# Mutating a helical minibinder against a SiaC family protein

A threonine at the start of a helix, just past a short aromatic loop, marked the site studied here. The target was a SiaC family regulatory phosphoprotein domain-containing protein from a Cyclobacteriaceae bacterium, possibly a single domain of it. All structures and outcomes were computed, and none rests on a binding measurement.

Target sequence: MENVFIKGTDRTAEIDFDFDKGILSISGRSIPENPTCFYENLESLIISYAKAPQPKTIIKVNLEYFNTSSSKCLVDLFKEFEKIHSSKSEVLVEWYYEQDDEEIKDSGEDYKDIVDIPFEIKLLT

Starting minibinder, 66 residues: MITMEELKRRYRAGSELALLMIRFKRRFPEFADEVFDEVENGDYTEDERIDLAEEYYEEYKRKYYQ

Co-folded model of the target and the binder:
């Protein structure tokens, strides 16, 4: 599989999926008009990766903002990794937030409580 | 009055509405039960329930983080 890069816009996140390293990076802003359409392709890539994943998988989330409909899509992506965590790959989510951004920090804590994958909630330096 | 434990069970069973209400109950506990009652007991389809819950969540988020 070739690595995938999707350039972000002012409304859609930047996606950088390095299949060789097992690193998925999601960054920027996620307020797409149709989040199901935007995230559907990424979900398909994750399903393909999950067939033969790297021994370790890191999901780096560095979102400045995301709307509630993107929230559901993000959880669906995490659930695909949940299926392989511990059995096929050691999966870790690194959730980044900027200083004083309590909303993004709180969102990371929400997902940490909801999904059965380790989360590290990390302050951007 | 729905509990966090019951919401998590519904979420694991595939309920998209339950996910939104888990976040609602964590973030805005003062209003969560009232919103859940309106959304759950109203004459709505499941898609309408999800849309309405999303609208409430965005409204309260704006008020909370102002």

Each round was compared with the reference, the best design up to that point. The first reference was the starting design, which could not be placed on the target with confidence. Mutated positions always belong to the binder.

## 1. I22V

I22, in helix 2, had no reliable contacts in the starting model. Upon its shortening to valine, the complex was predicted to form less readily. The pose remained uncertain, leaving the loss unexplained, and I22 stayed.

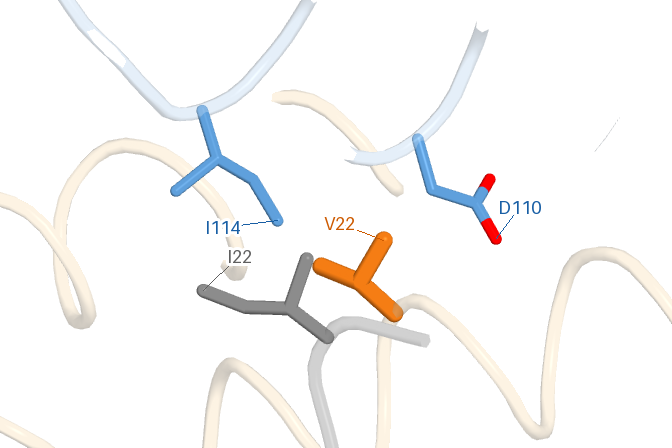
I22V near target D110 and I114, with the old side chain in gray, the new one in orange and target residues in blue. Only one of the repeated predictions is pictured each time, with dashes for its possible hydrogen bonds; the text goes by what most predictions agree on, which may be fewer bonds.

## 2. E16N

E16, also in helix 2, likewise had no assignable partner. For this binder, the neutral asparagine left predicted binding about the same. N16 packed against target K72, apparently without net benefit, and the reference was unchanged.

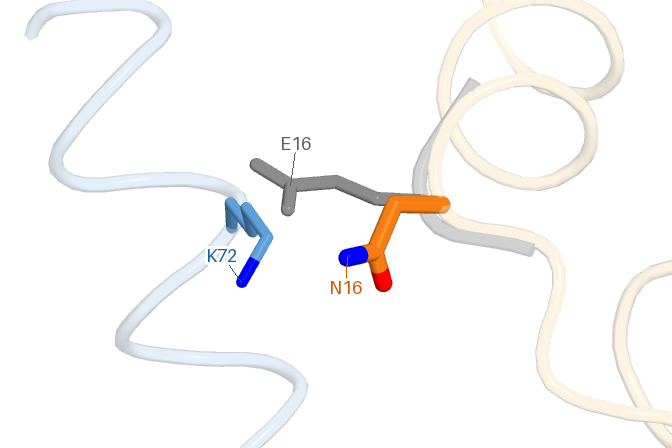
E16N beside target K72.

## 3. Y65F

This mutation removed the hydroxyl from binder Y65 in helix 4, whose contacts were also undefined. Relative to the reference, the variant was predicted to bind worse and was dropped. The hydroxyl may have been useful, but no dependable pose emerged to show how.

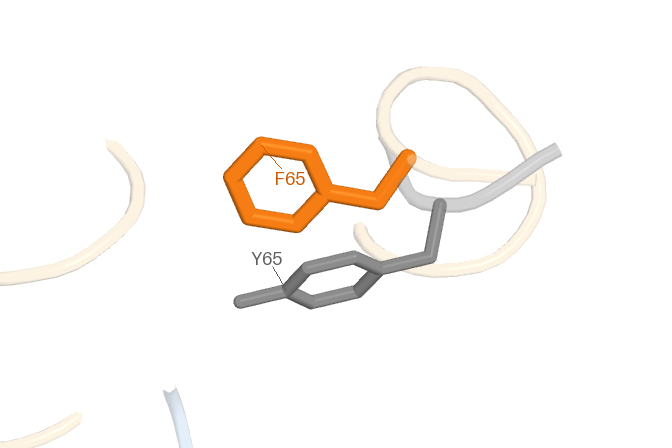
Binder Y65F, with the old binder laid onto the new pose and no target residue close enough to draw.

## 4. K8Q, R23Y, K61H and Y65R

These mutations spanned helices 1, 2 and 4, at positions with no established contacts. Together they pushed predicted binding downward and were discarded. Placement was still unresolved, and no single mutation could be blamed.

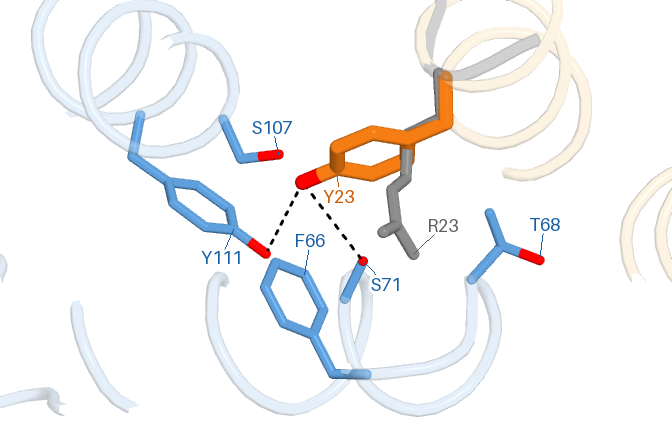
R23Y near target F66, T68, S71, S107 and Y111, with the old binder laid onto the new pose.

## 5. R23L

Leucine replaced R23 in helix 2, which had no defined partner. Predicted binding improved, and the variant became the reference. The binder now adopted a credible pose, with L23 against target D110 and I114. A compact nonpolar side chain probably suited this partly hydrophobic patch because it avoided the cost of burying a charge.

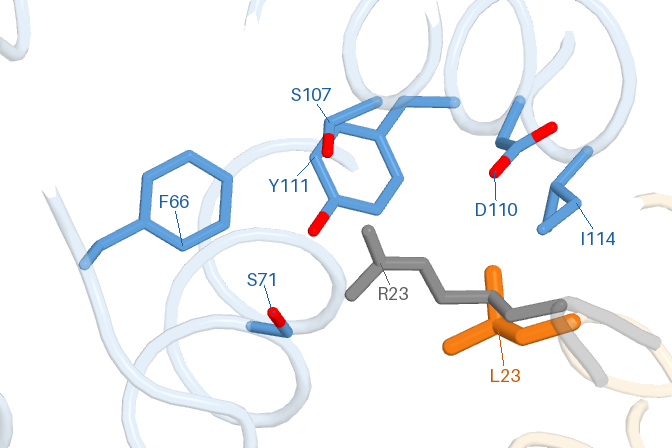
R23L among target F66, S71, S107, D110, Y111 and I114.

## 6. I2L, E16N, L23R and N41D

In the reference, E16 formed a salt bridge with target K72, and L23 packed on target D110 and I114. I2 and N41 had no persistent target contacts. The combination was predicted to weaken binding and was not kept.

R23 formed a salt bridge with target D110 and hydrogen bonds to S71, S107 and Y111, while binder K61 reached target E103. However, N16 kept only packing with target K72, binder L19 and L20 lost that lysine, and binder Y57 left target T68. The new polar contacts may not have repaid these losses, although no mutation was isolated.

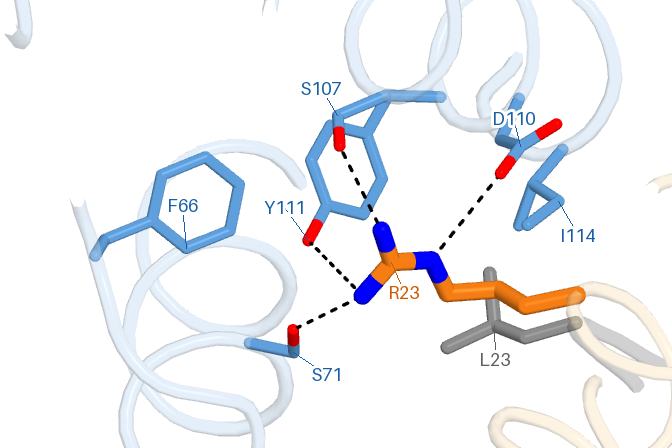
L23R among target F66, S71, S107, D110, Y111 and I114.

## 7. F36L

F36, in helix 3, made no lasting contact with the target. Upon mutation to leucine, the modelled complex formed more readily, and F36L was carried forward. L36 also stayed off the interface, but binder Y11 gained packing on target V75. The benefit was presumably indirect, perhaps through repacking of the binder's helices.

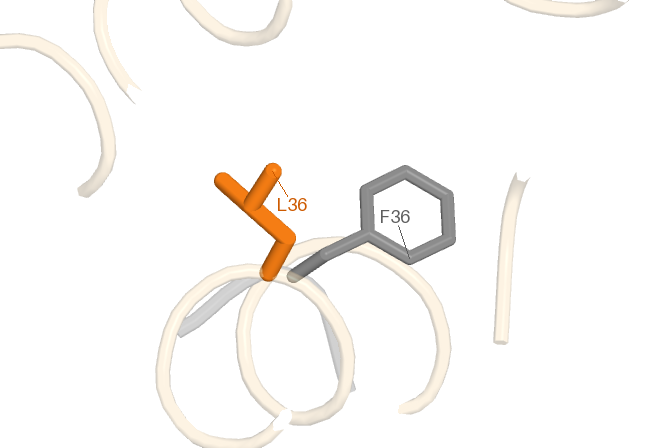
F36L, with no target residue close enough to draw.

## 8. Y57A

Y57, in helix 4, packed against target T68. For this binder, alanine helped predicted binding and joined the reference.

A57 still touched T68. Binder F24 now reached it too, and L23 gained target S71 and V75, while binder Y11 lost target V75, K79 and I114. Removing the bulky ring probably let helix 2 settle closer to the target helix that begins at T68.

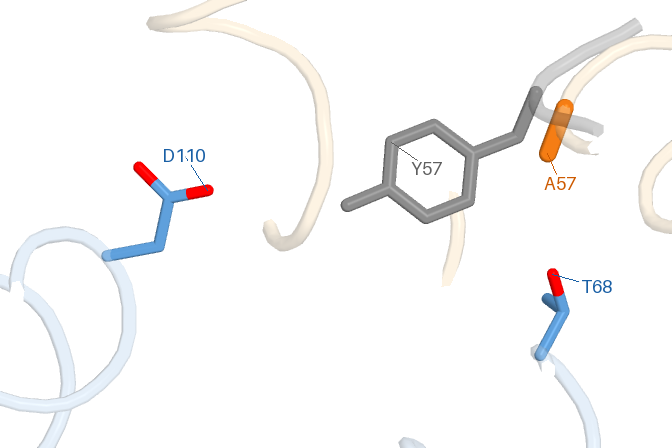
Y57A near target T68 and D110.

## 9. E58V

E58, in helix 4, hydrogen-bonded to both the side chain and the backbone of target T68. Relative to the reference, the valine variant was predicted to bind far worse and was rejected. It no longer had a reliable pose. A carboxylate is well suited to the free backbone NH groups at the start of a helix, and valine cannot accept those bonds, which likely explained the loss.

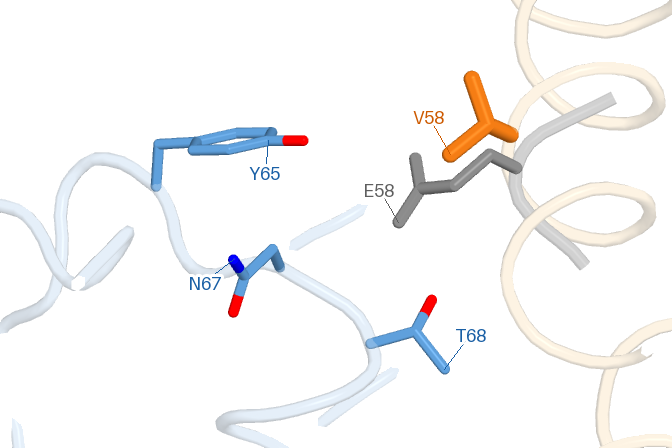
E58V near target Y65, N67 and T68, with the variant laid onto the earlier design's pose.

## 10. R12E, K25Y, D33N and E38M

R12 lay in helix 1, K25 in a loop, and D33 and E38 in helix 3, all without steady target contacts. The set pushed predicted binding upward, and all four entered the reference. None of the new residues engaged the target steadily either, so contacts neither explained the gain nor singled out a mutation.

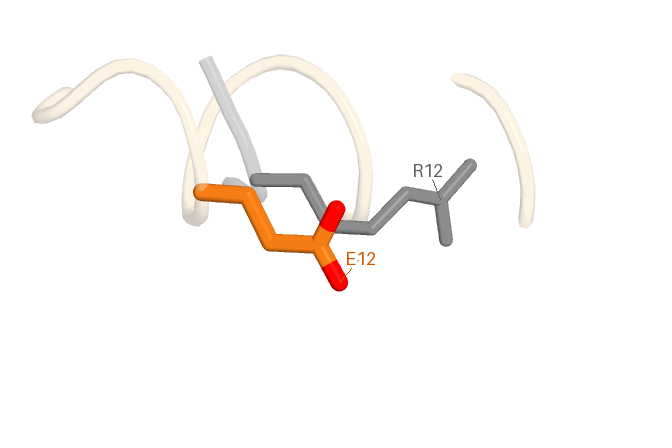
R12E, with no target residue close enough to draw.

## 11. E16M, I50F, E54Y and Y65V

E16 and E54 formed salt bridges with target K72, which I50 only grazed. E54 also packed on target T68 and S69. Binder Y65 lay against target E102, E103 and D106, hydrogen-bonding to the last. Predicted binding deteriorated sharply, and the set was discarded.

The variant could not be placed reliably. Stripping the acidic partners from K72 and removing the bond to D106 were plausible causes, but their shares could not be separated.

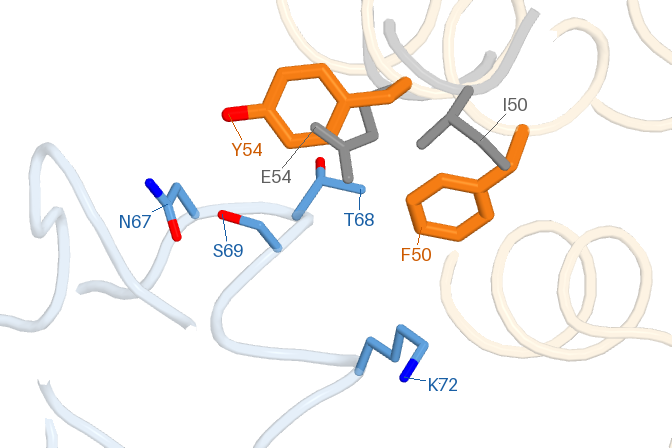
E54Y and I50F near target N67, T68, S69 and K72.

## 12. A53S

A53, in helix 4, had no stable target contact. With serine there, predicted binding weakened relative to the reference, so alanine stayed. S53 made no lasting contact either, and A57, one turn away, lost target T68. Serine favors helices less than alanine and may have unsettled this segment.

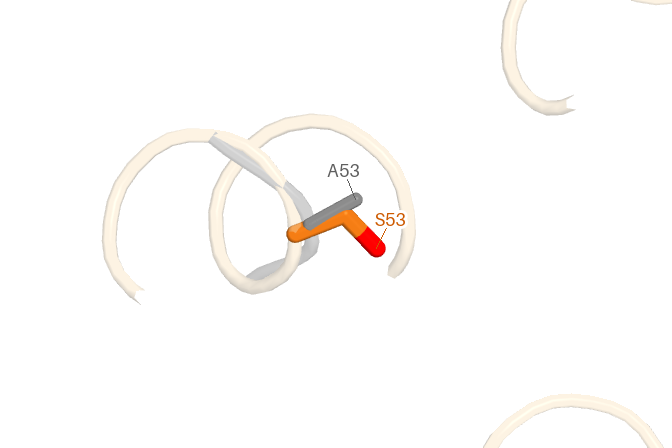
A53S, with no target residue close enough to draw.

## 13. E16Q

E16 packed on target K72 and paired with its charge. Upon mutation to glutamine, the complex was predicted to form about as readily, and E16 was retained. Q16 only brushed the lysine. This salt bridge therefore seemed dispensable, perhaps because binder E54 offered K72 another acidic partner.

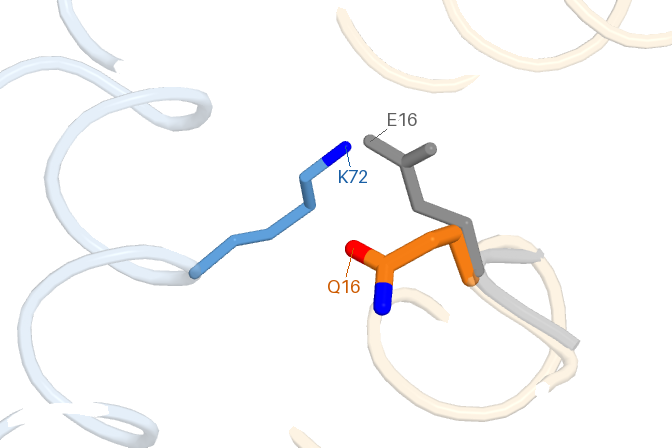
E16Q beside target K72.

## 14. A32L

A32, in helix 3, did not steadily touch the target. For this binder, leucine hindered predicted binding and was not adopted. L32 also remained off the interface, so target contacts offered no explanation. The larger side chain may have crowded the binder's own fold.

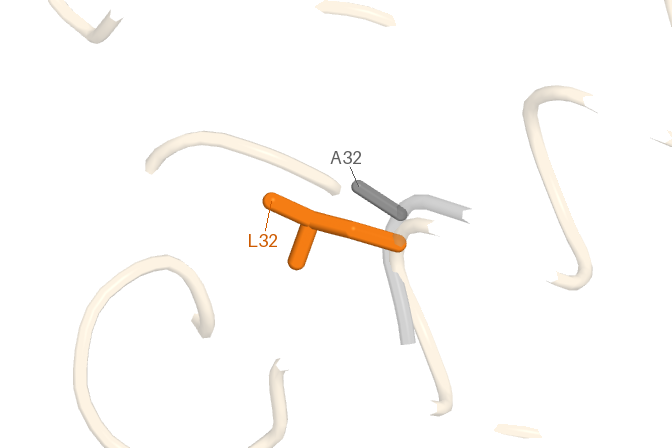
A32L, with no target residue close enough to draw.

## 15. E58Y

E58 hydrogen-bonded to target Y65 and T68, including the T68 backbone. Relative to the reference, the tyrosine variant was predicted to bind worse, and E58 stayed.

Y58 found no steady partner. Binder F24 and E54 lost target T68, and binder R26 lost its salt bridge with target D113. Binder K8 instead bonded to the backbone of target I114, and Y11 packed on target V75 and K79. The binder apparently shifted without its carboxylate anchor, which tyrosine, like valine, could not replace.

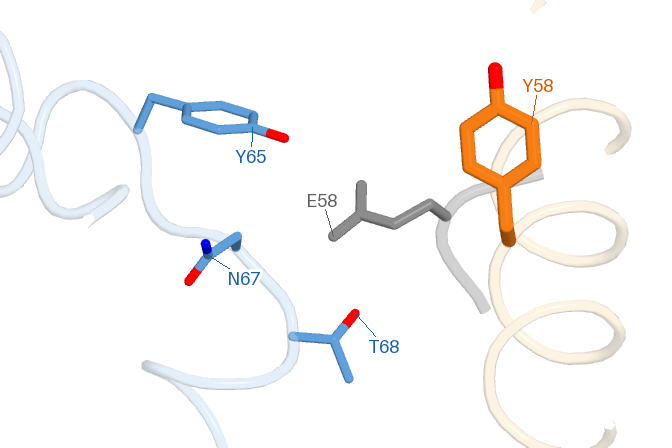
E58Y near target Y65, N67 and T68.

## 16. R27N

R27, in the loop after helix 2, packed on target D106 and D110 and formed a salt bridge with D110. Asparagine pushed predicted binding steeply downward and was rejected. N27 scarcely reached either aspartate, although binder E58 gained packing on target N67. This acidic surface probably needed the length and positive charge of arginine.

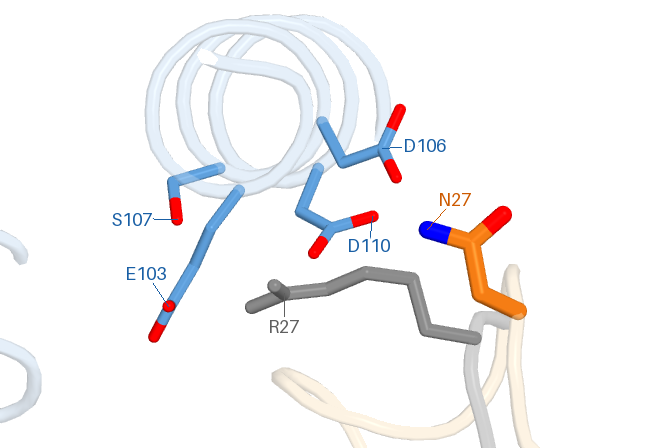
R27N near target E103, D106, S107 and D110.

## Best design and target preferences

The best design came from round 10 and carried R12E, R23L, K25Y, D33N, F36L, E38M and Y57A. It had a confidently modelled interface and was predicted to bind far better than the start.

Final sequence: MITMEELKRRYEAGSELALLMILFYRRFPEFANEVLDMVENGDYTEDERIDLAEEYAEEYKRKYYQ

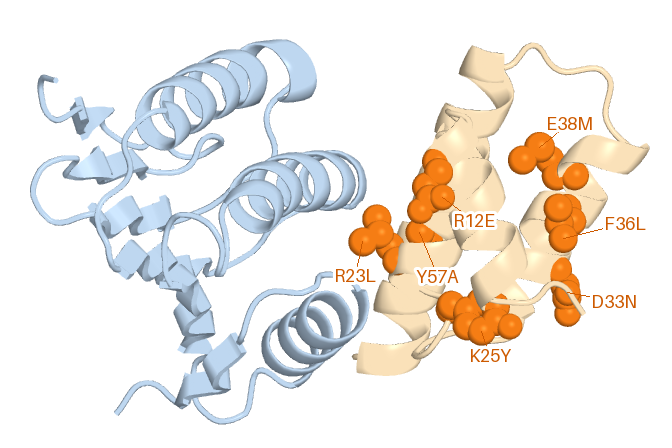
The whole final complex, with the target in pale blue, the binder in pale orange and side chains that differ from the start as orange spheres.

The predictions favored a nonpolar center on helix 2 with polar anchors around it. Leucine suited binder position 23, ending against target S71, K72 and Y111. Beside it, binder L19 and L20 packed on target K72, I22 on I114 and F24 on T68. Near target T68, the models preferred a small residue at binder position 57 and a hydrogen-bonding glutamate at 58.

The target's acidic helix favored long basic side chains, with the clearest evidence for binder R27 against D110. Binder R26 also paired with target D110 and D113, and K61 with E103, though neither was tested alone. Binder Y65 supplied a hydrogen bond to target D106. Target K72 paired with binder E54 and E16, of which E16 tolerated neutral amides.

The predictions argued most strongly against removing the carboxylate at binder position 58 or the arginine at 27. They also disfavored tyrosine at 57, valine at 22 and phenylalanine at 65, the last two tested only before a pose was established. Away from the interface, they favored leucine at 36 and keeping the alanines at 32 and 53.